# A helical minibinder against a DUF4279 protein

The starting design is an 80-residue minibinder that lays two helices against a DUF4279 domain-containing protein from Pseudomonadota.

Target sequence: MGLINRCEASIRLFGDDLIPEEVCRLFGHFPSKAWMKGYQYTTSSGATVLRKTGAWILDADLSETGDFDGQISQLLAQIPIGTDVWLELGKRFEIDIYCGWFMHGSSEGVAISPQSLLMLGERNIALSVEIYASFNDE

Starting design: SIMSREEVIEANLDIFFKAKSLANQAAAKGDSKKTAEFISLKSEVFKQWDDFIDSKDPNKREKMQIIIAKLRKKLKRIAN

The predicted pose of the binder on its target:
């Protein structure tokens, strides 16, 4: 069964001792967003946000067709470091690929290829998924 | 008039991601020359940022401001 889902994917690193500039140098790539632990800013509504840990986040190019395997491949290709380096990073940082899956209906499925699972597994990169149900329940 | 450290970093990110996007667009059109030029520019932007971050030169922001202007002109020239 082939279902078309909109997918928004990112690769993320989190840690109290994360220094975004160090990660950039190791990866040879800038993040979409990054911060150190303790970074603070004020929202337009006047609320204060305090970052409780450091983060380095790179968003995949958007996929309106739900090509999650393609997004995983794209993200990992942009950071062409060895699996041994990924494993060392995982000792210091929480590392995942995050995906927001946007459903078109009330019941849909997504398959993840064995190749994608192997790439994540050999790098010890977790998969984190957030599923957004359609507001249209008919 | 001298760019802050934050403004330098933001300008580098802007040029980097624009060059990446344009390289992808050129590749999709089969324009291998522009693809290579945008990839080279993206790499140059990253190298300039790397040199800037560790620099002890008290004038590094002024020097980087000149470099950023040159990189923006190069981006526009390749895009034409």
């Amino acid at each position: 069964m082939g279902l078309i889902n909109r997918c928004e994917a990112s690769i993320r690193l989190f840690g109290d001792d994360l220094i975004p500039e160090e990660v950039c140098r190791l990866f040879g790539h800038f993040p979409s967003k990054a911060w150190m632990k303790g970074y603070q800013y004020t929202t337009s509504s006047g609320a204060t946000v305090l970052r409780k840990t450091g983060a380095w986040i790179l968003d995949a190019d958007l996929s309106e067709t739900g090509d999650f395997d393609g997004q995983i491949s794209q993200l990992l290709a942009q950071i062409p470091i060895g699996t041994d380096v990924w494993l060392e990073l995982g000792k210091r940082f929480e590392i995942d690929i995050y995906c927001g899956w946007f459903m078109h209906g009330s019941s849909e499925g997504v398959a993840i290829s064995p190749q994608s699972l192997l790439m994540l597994g050999e790098r010890n990169i977790a998969l984190s998924v957030e599923i957004y149900a359609s507001f249209n329940d008919e | 008039s001298i760019m802050s450290r934050e403004e330098v970093i933001e300008a580098n990110l802007d040029i980097f991601f624009k060059a990446k996007s344009l390289a992808n667009q050129a590749a999709a059109k089969g324009d291998s020359k522009k693809t290579a030029e945008f990839i080279s520019l993206k790499s140059e932007v990253f190298k300039q940022w790397d040199d800037f971050i560790d620099s002890k030169d008290p004038n590094k922001r002024e020097k980087m401001q000149i470099i950023i202007a040159k990189l923006r002109k190069k981006l526009k020239r390749i895009a034409n």

The interface centers on the target's Phe30. From the binder's first helix, Leu13, Phe16 and Phe17 gather around this residue, while Arg5 forms a salt bridge with target Glu21 and Lys20 hydrogen bonds to target Gln78. From the second helix, Phe46 and Trp49 cover the target's Cys24 and Phe30, Ile53 rests against its Glu21 and Arg25, and Asp50 and Asp54 both pair with that arginine.

All the structures and binding effects here are computed estimates, and it would take experiments to confirm them. Each trial makes one swap in the reference, meaning the best design so far, and is compared with it.

## The second helix and target Arg25

The first trial puts leucine in place of Asp50, one of the binder's salt-bridge partners for target Arg25. Predicted binding is improved, and the variant becomes the reference. Leu50 lies against the arginine, while binder Trp49 loses its contact there. Arginine has a long hydrocarbon stem, and with Asp54 available to meet the charge, a nonpolar neighbor may be worth more than a second acid.

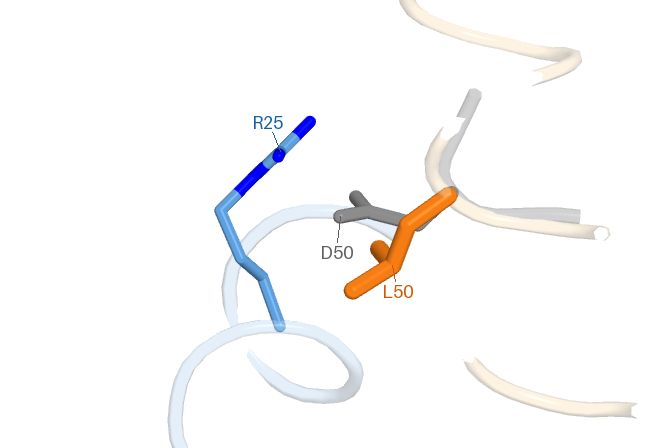
Leucine in place of Asp50 beside target Arg25, with the old side chain in gray, the new one in orange and the target in blue. Only one of the repeated predictions is pictured each time, with dashes for its possible hydrogen bonds; the text goes by what most predictions agree on, which may be fewer bonds.

Next comes glutamate in place of Asp54, the binder's other acid paired with target Arg25. This variant is predicted to bind worse, so Asp54 stays. Glu54 only grazes the arginine, and the salt bridge is gone. The charge is the same, which suggests that the extra methylene carries the carboxylate out of position.

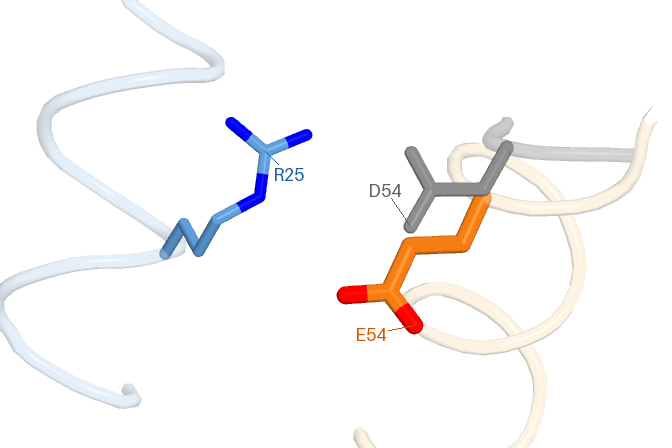
Glutamate in place of Asp54, shown with target Arg25.

Methionine in place of Phe46 changes a binder residue that lies across the target's Cys24, Gly28, His29 and Phe30. Predicted binding is essentially unchanged, and the reference keeps phenylalanine. Met46 misses Cys24 but holds the other contacts, so a long, flexible, nonpolar chain seems able to do much of the ring's work.

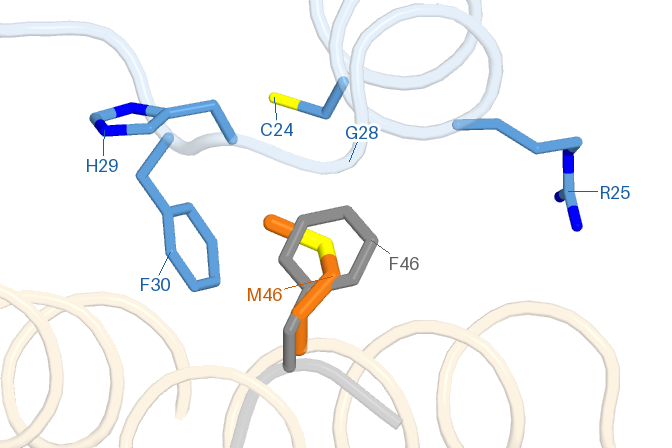
Methionine in place of Phe46, among target Cys24, Arg25, Gly28, His29 and Phe30.

In the reference, binder Trp49 touches the target's Glu21 and Phe30. Phenylalanine in place of Trp49 is computed to be favorable and is carried forward. The smaller ring keeps Phe30 and trades Glu21 for Cys24. It probably settles more neatly on this nonpolar patch than the bulky indole does.

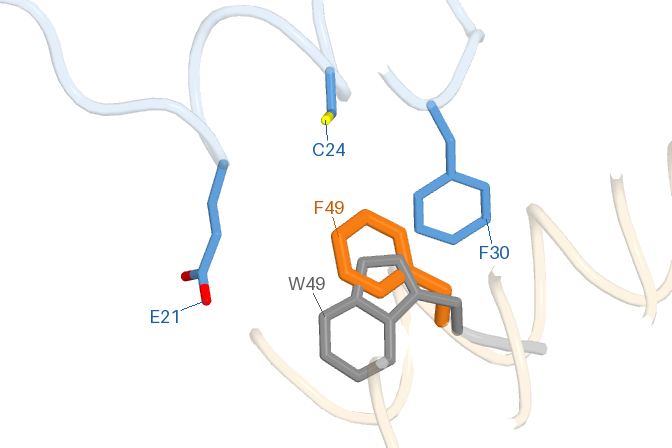
Phenylalanine in place of Trp49, with target Glu21, Cys24 and Phe30.

## The flanks at target Gln78 and Arg25

On the first helix, asparagine in place of Lys20 alters the binder's hydrogen-bond partner for target Gln78. The result is inferior by the score, and lysine is retained. Asn20 still makes that bond, but elsewhere binder Arg5 loses its salt bridge to target Glu21, binder Phe17 comes away from target His29 and Pro31, and binder Asp54 sits near the like charge of Glu21. Perhaps the shorter side chain reaches Gln78 only when the whole binder shifts.

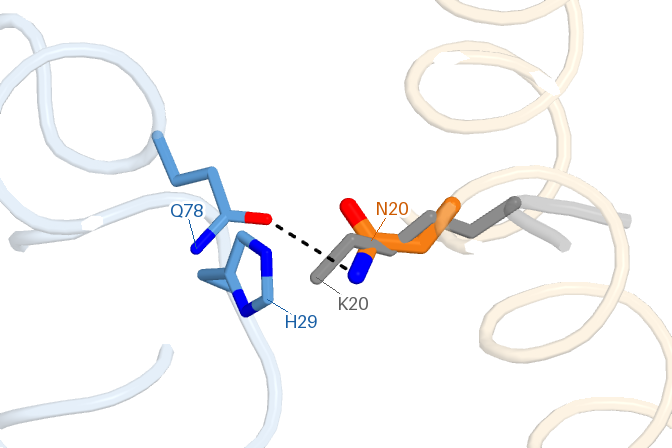
Asparagine in place of Lys20, near target His29 and Gln78.

Back on the second helix, the next trial puts valine in place of Leu50, which leans on target Arg25. Predicted binding is sharply reduced, so leucine stays. Val50 hardly reaches the arginine. Being nonpolar is apparently not enough without the length, and valine's branched beta carbon also tends to suit helices poorly.

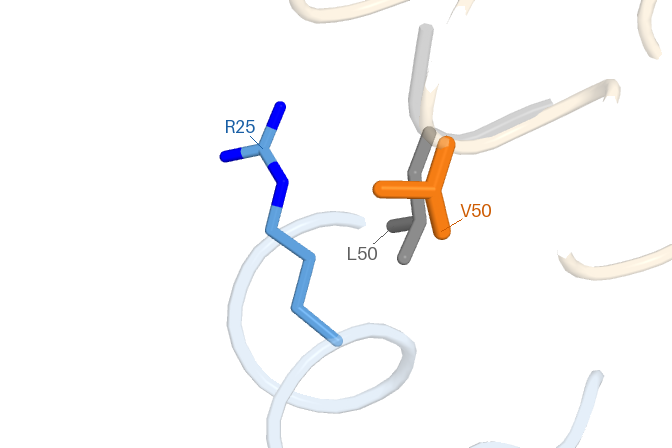
Valine in place of Leu50, next to target Arg25.

## The surface from target Cys24 to Pro31

Binder Phe17 spreads over the target's His29, Phe30, Pro31 and Leu58. With methionine in place of Phe17, the design is predicted to bind far worse and is set aside. Met17 holds His29 and Phe30 but lets go of Pro31 and Leu58. A narrow chain probably cannot span this surface as a flat ring does.

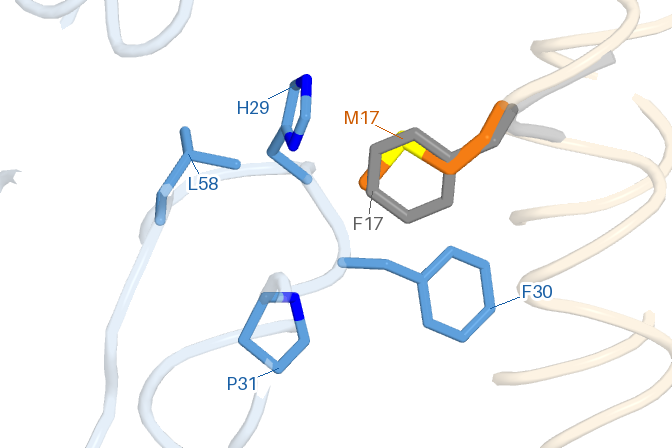
Methionine in place of Phe17, with target His29, Phe30, Pro31 and Leu58.

Histidine in place of Phe46 offers a different ring to the target's Cys24, Gly28, His29 and Phe30. The swap is computed to be strongly unfavorable and is dropped. The variant has no reliably predicted placement on the target, so there are no new contacts to read. One plausible cost is burying the polar imidazole without suitable hydrogen-bond partners.

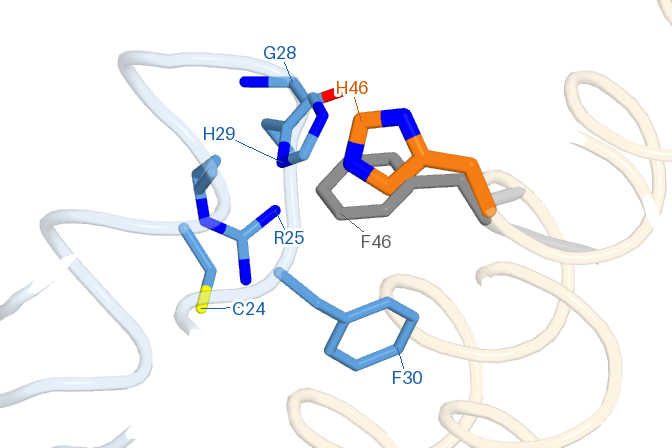
Histidine in place of Phe46, overlaid on the reference pose with target Cys24, Arg25, Gly28, His29 and Phe30.

Isoleucine in place of Asp54 puts a nonpolar side chain where the binder has a salt bridge to target Arg25. This design is far inferior by the score, and the aspartate remains. How the variant would dock is uncertain. Taken with the glutamate trial, the result suggests that Arg25 needs a well-placed counter-charge, even though it accepts a leucine at binder position 50.

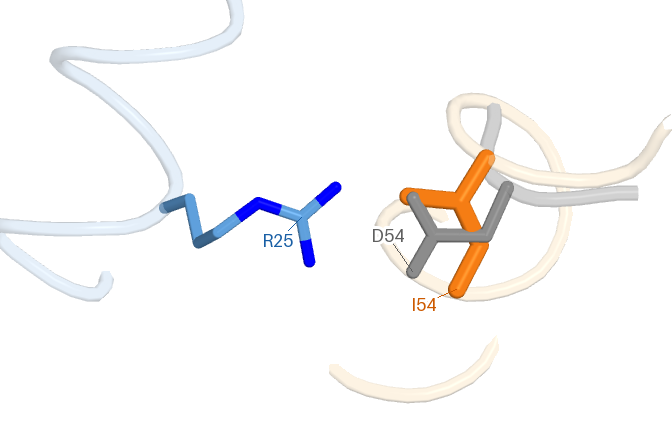
Isoleucine in place of Asp54, superimposed on the reference pose beside target Arg25.

Another trial sets threonine in place of Phe46, over the target's Cys24 and the loop from Gly28 to Phe30. It is predicted to be very harmful, and the reference stands. No dependable bound arrangement emerges. On chemistry alone, threonine looks too short and too polar to cover the patch.

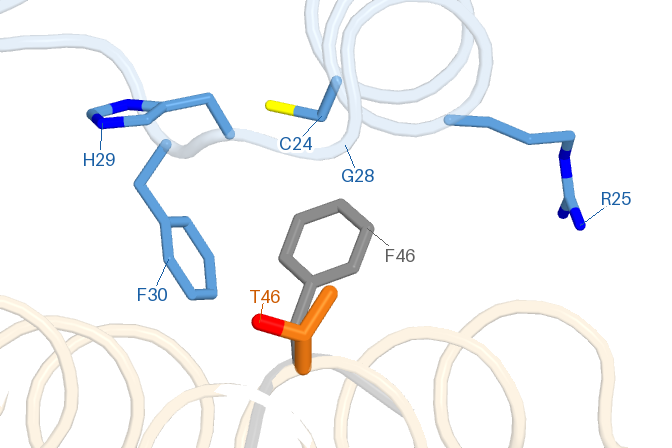
Threonine in place of Phe46, laid onto the reference pose with target Cys24, Arg25, Gly28, His29 and Phe30.

## Around target Phe30

Glutamine in place of Leu13 changes a first-helix residue that rests on target Phe30. The variant is superior by the score and becomes the reference. Gln13 preserves that packing and adds a hydrogen bond to the backbone of target Pro31. The gain probably comes from a side chain whose methylenes can cover Phe30 while its amide reaches a backbone group that leucine cannot bond to.

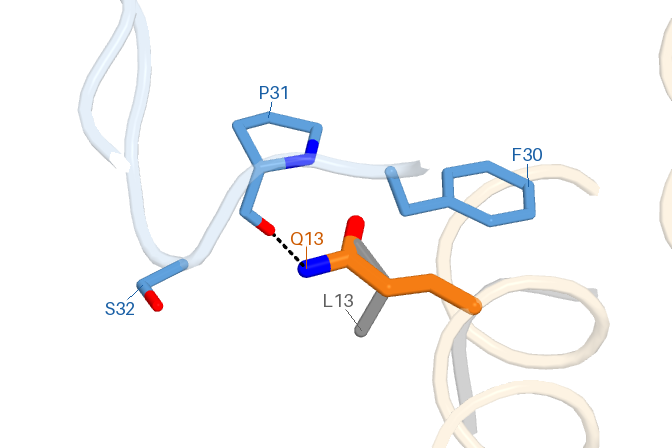
Glutamine in place of Leu13, with target Phe30, Pro31 and Ser32.

The same residue type appears on the second helix as glutamine in place of Phe46, whose ring still covers the target's Cys24, Gly28, His29 and Phe30. Here predicted binding is greatly reduced, and the swap is discarded. The modelled complex is too uncertain to interpret. Glutamine is about as long as the tolerated methionine, however, which points to polarity as the likely problem.

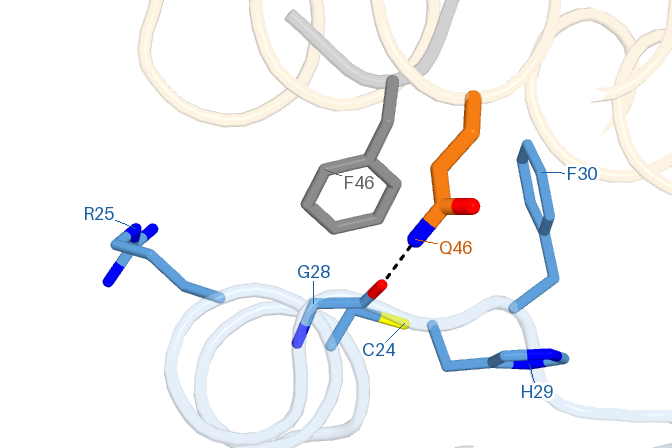
Glutamine in place of Phe46, shown with target Cys24, Arg25, Gly28, His29 and Phe30.

Leucine in place of Phe17 brings a branched aliphatic side chain to the binder's contact with target His29, Phe30, Pro31 and Leu58. The swap is computed to be unfavorable, so Phe17 is kept. Leu17 merely brushes His29, Phe30 and Pro31 and misses Leu58, although binder Asn12 now meets target Phe30. As with methionine, the ring's breadth seems to be what is lacking. The contacts do not explain why leucine costs less.

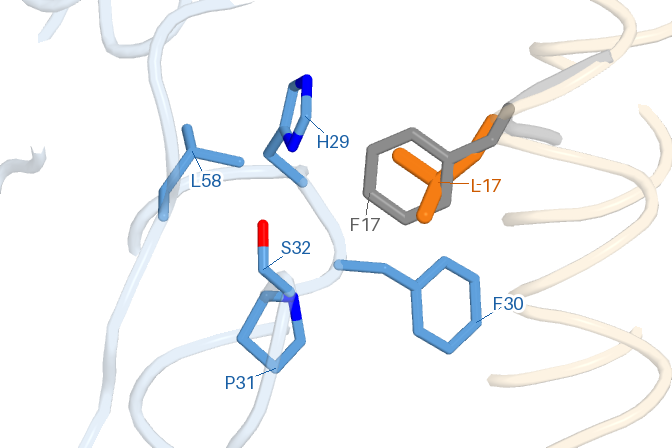
Leucine in place of Phe17, among target His29, Phe30, Pro31, Ser32 and Leu58.

Arginine in place of Gln13 replaces the binder residue that touches target Phe30 and bonds to the Pro31 backbone. The swap is predicted to be harmless but no real help, and glutamine stays in the reference. Arg13 keeps both interactions and also bonds to the backbone of target Ser32. That addition may be offset by the cost of ordering and partly desolvating a long, charged side chain.

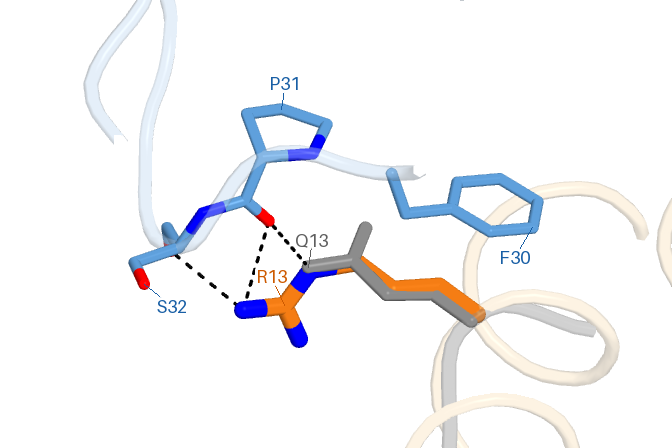
Arginine in place of Gln13, beside target Phe30, Pro31 and Ser32.

With isoleucine in place of Phe46, an aliphatic residue takes over the site facing target Cys24, Gly28, His29 and Phe30. The design is predicted to bind worse and is not adopted. Ile46 keeps the loop contacts, but neither it nor binder Phe49 touches Cys24. Phe49 now meets target Glu21, and binder Asn12 meets target Phe30. Since methionine also misses Cys24 without penalty, the likelier cause is that isoleucine's branched shape disturbs the neighboring packing.

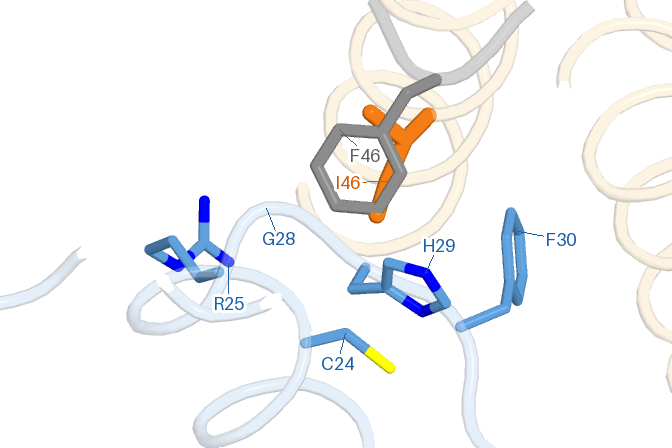
Isoleucine in place of Phe46, with target Cys24, Arg25, Gly28, His29 and Phe30.

One helical turn along, methionine in place of Phe49 changes the binder residue seated on target Cys24 and Phe30. Predicted binding is much reduced, and phenylalanine is retained. Met49 touches only Phe30, and binder Gln13 loses its hydrogen bond to the backbone of target Pro31. A rigid ring of the appropriate size may both cover Cys24 and help hold the two helices in position on the target.

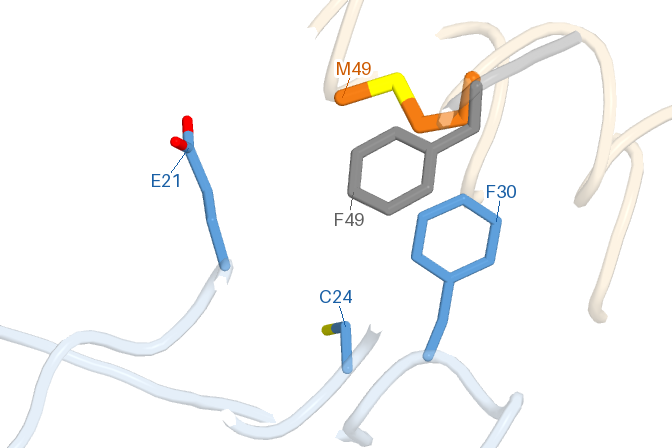
Methionine in place of Phe49, near target Glu21, Cys24 and Phe30.

## The interface as a whole

The best design of the series carries glutamine in place of Leu13, phenylalanine in place of Trp49 and leucine in place of Asp50. It is predicted to bind far better than the starting design, and its interface is modelled with confidence.

Final design: SIMSREEVIEANQDIFFKAKSLANQAAAKGDSKKTAEFISLKSEVFKQFLDFIDSKDPNKREKMQIIIAKLRKKLKRIAN

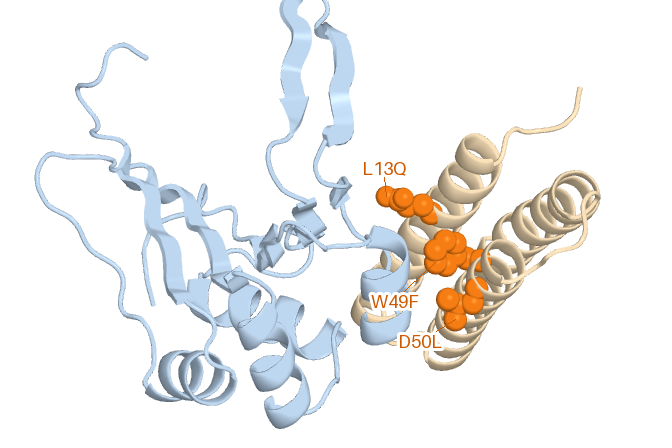
The final complex, with the target in pale blue, the binder in pale orange and the side chains that differ from the start as orange spheres.

The predictions favor a binder that surrounds the target's Phe30 with aromatic rings. Phenylalanine is the preferred residue among those tried at binder position 17, where it extends to target Pro31 and Leu58, and at position 49, where it covers target Cys24. Binder position 46 calls for a large nonpolar side chain, either phenylalanine or methionine. The binder's Phe16, Arg5 and Ile53 also sit in the interface, but no trial tests them.

Around that core, the predictions favor side chains of matching reach. Binder position 13 does best with a long hydrogen-bond donor, glutamine or arginine, that can meet the target's backbone, and lysine is preferred to asparagine at position 20. Target Arg25 is best served by leucine at binder position 50 for packing and aspartate at 54 for charge. The binder swaps to avoid are polar or beta-branched residues at 46, methionine or leucine at 17, methionine at 49, valine at 50, and anything at 54 that gives up the salt bridge.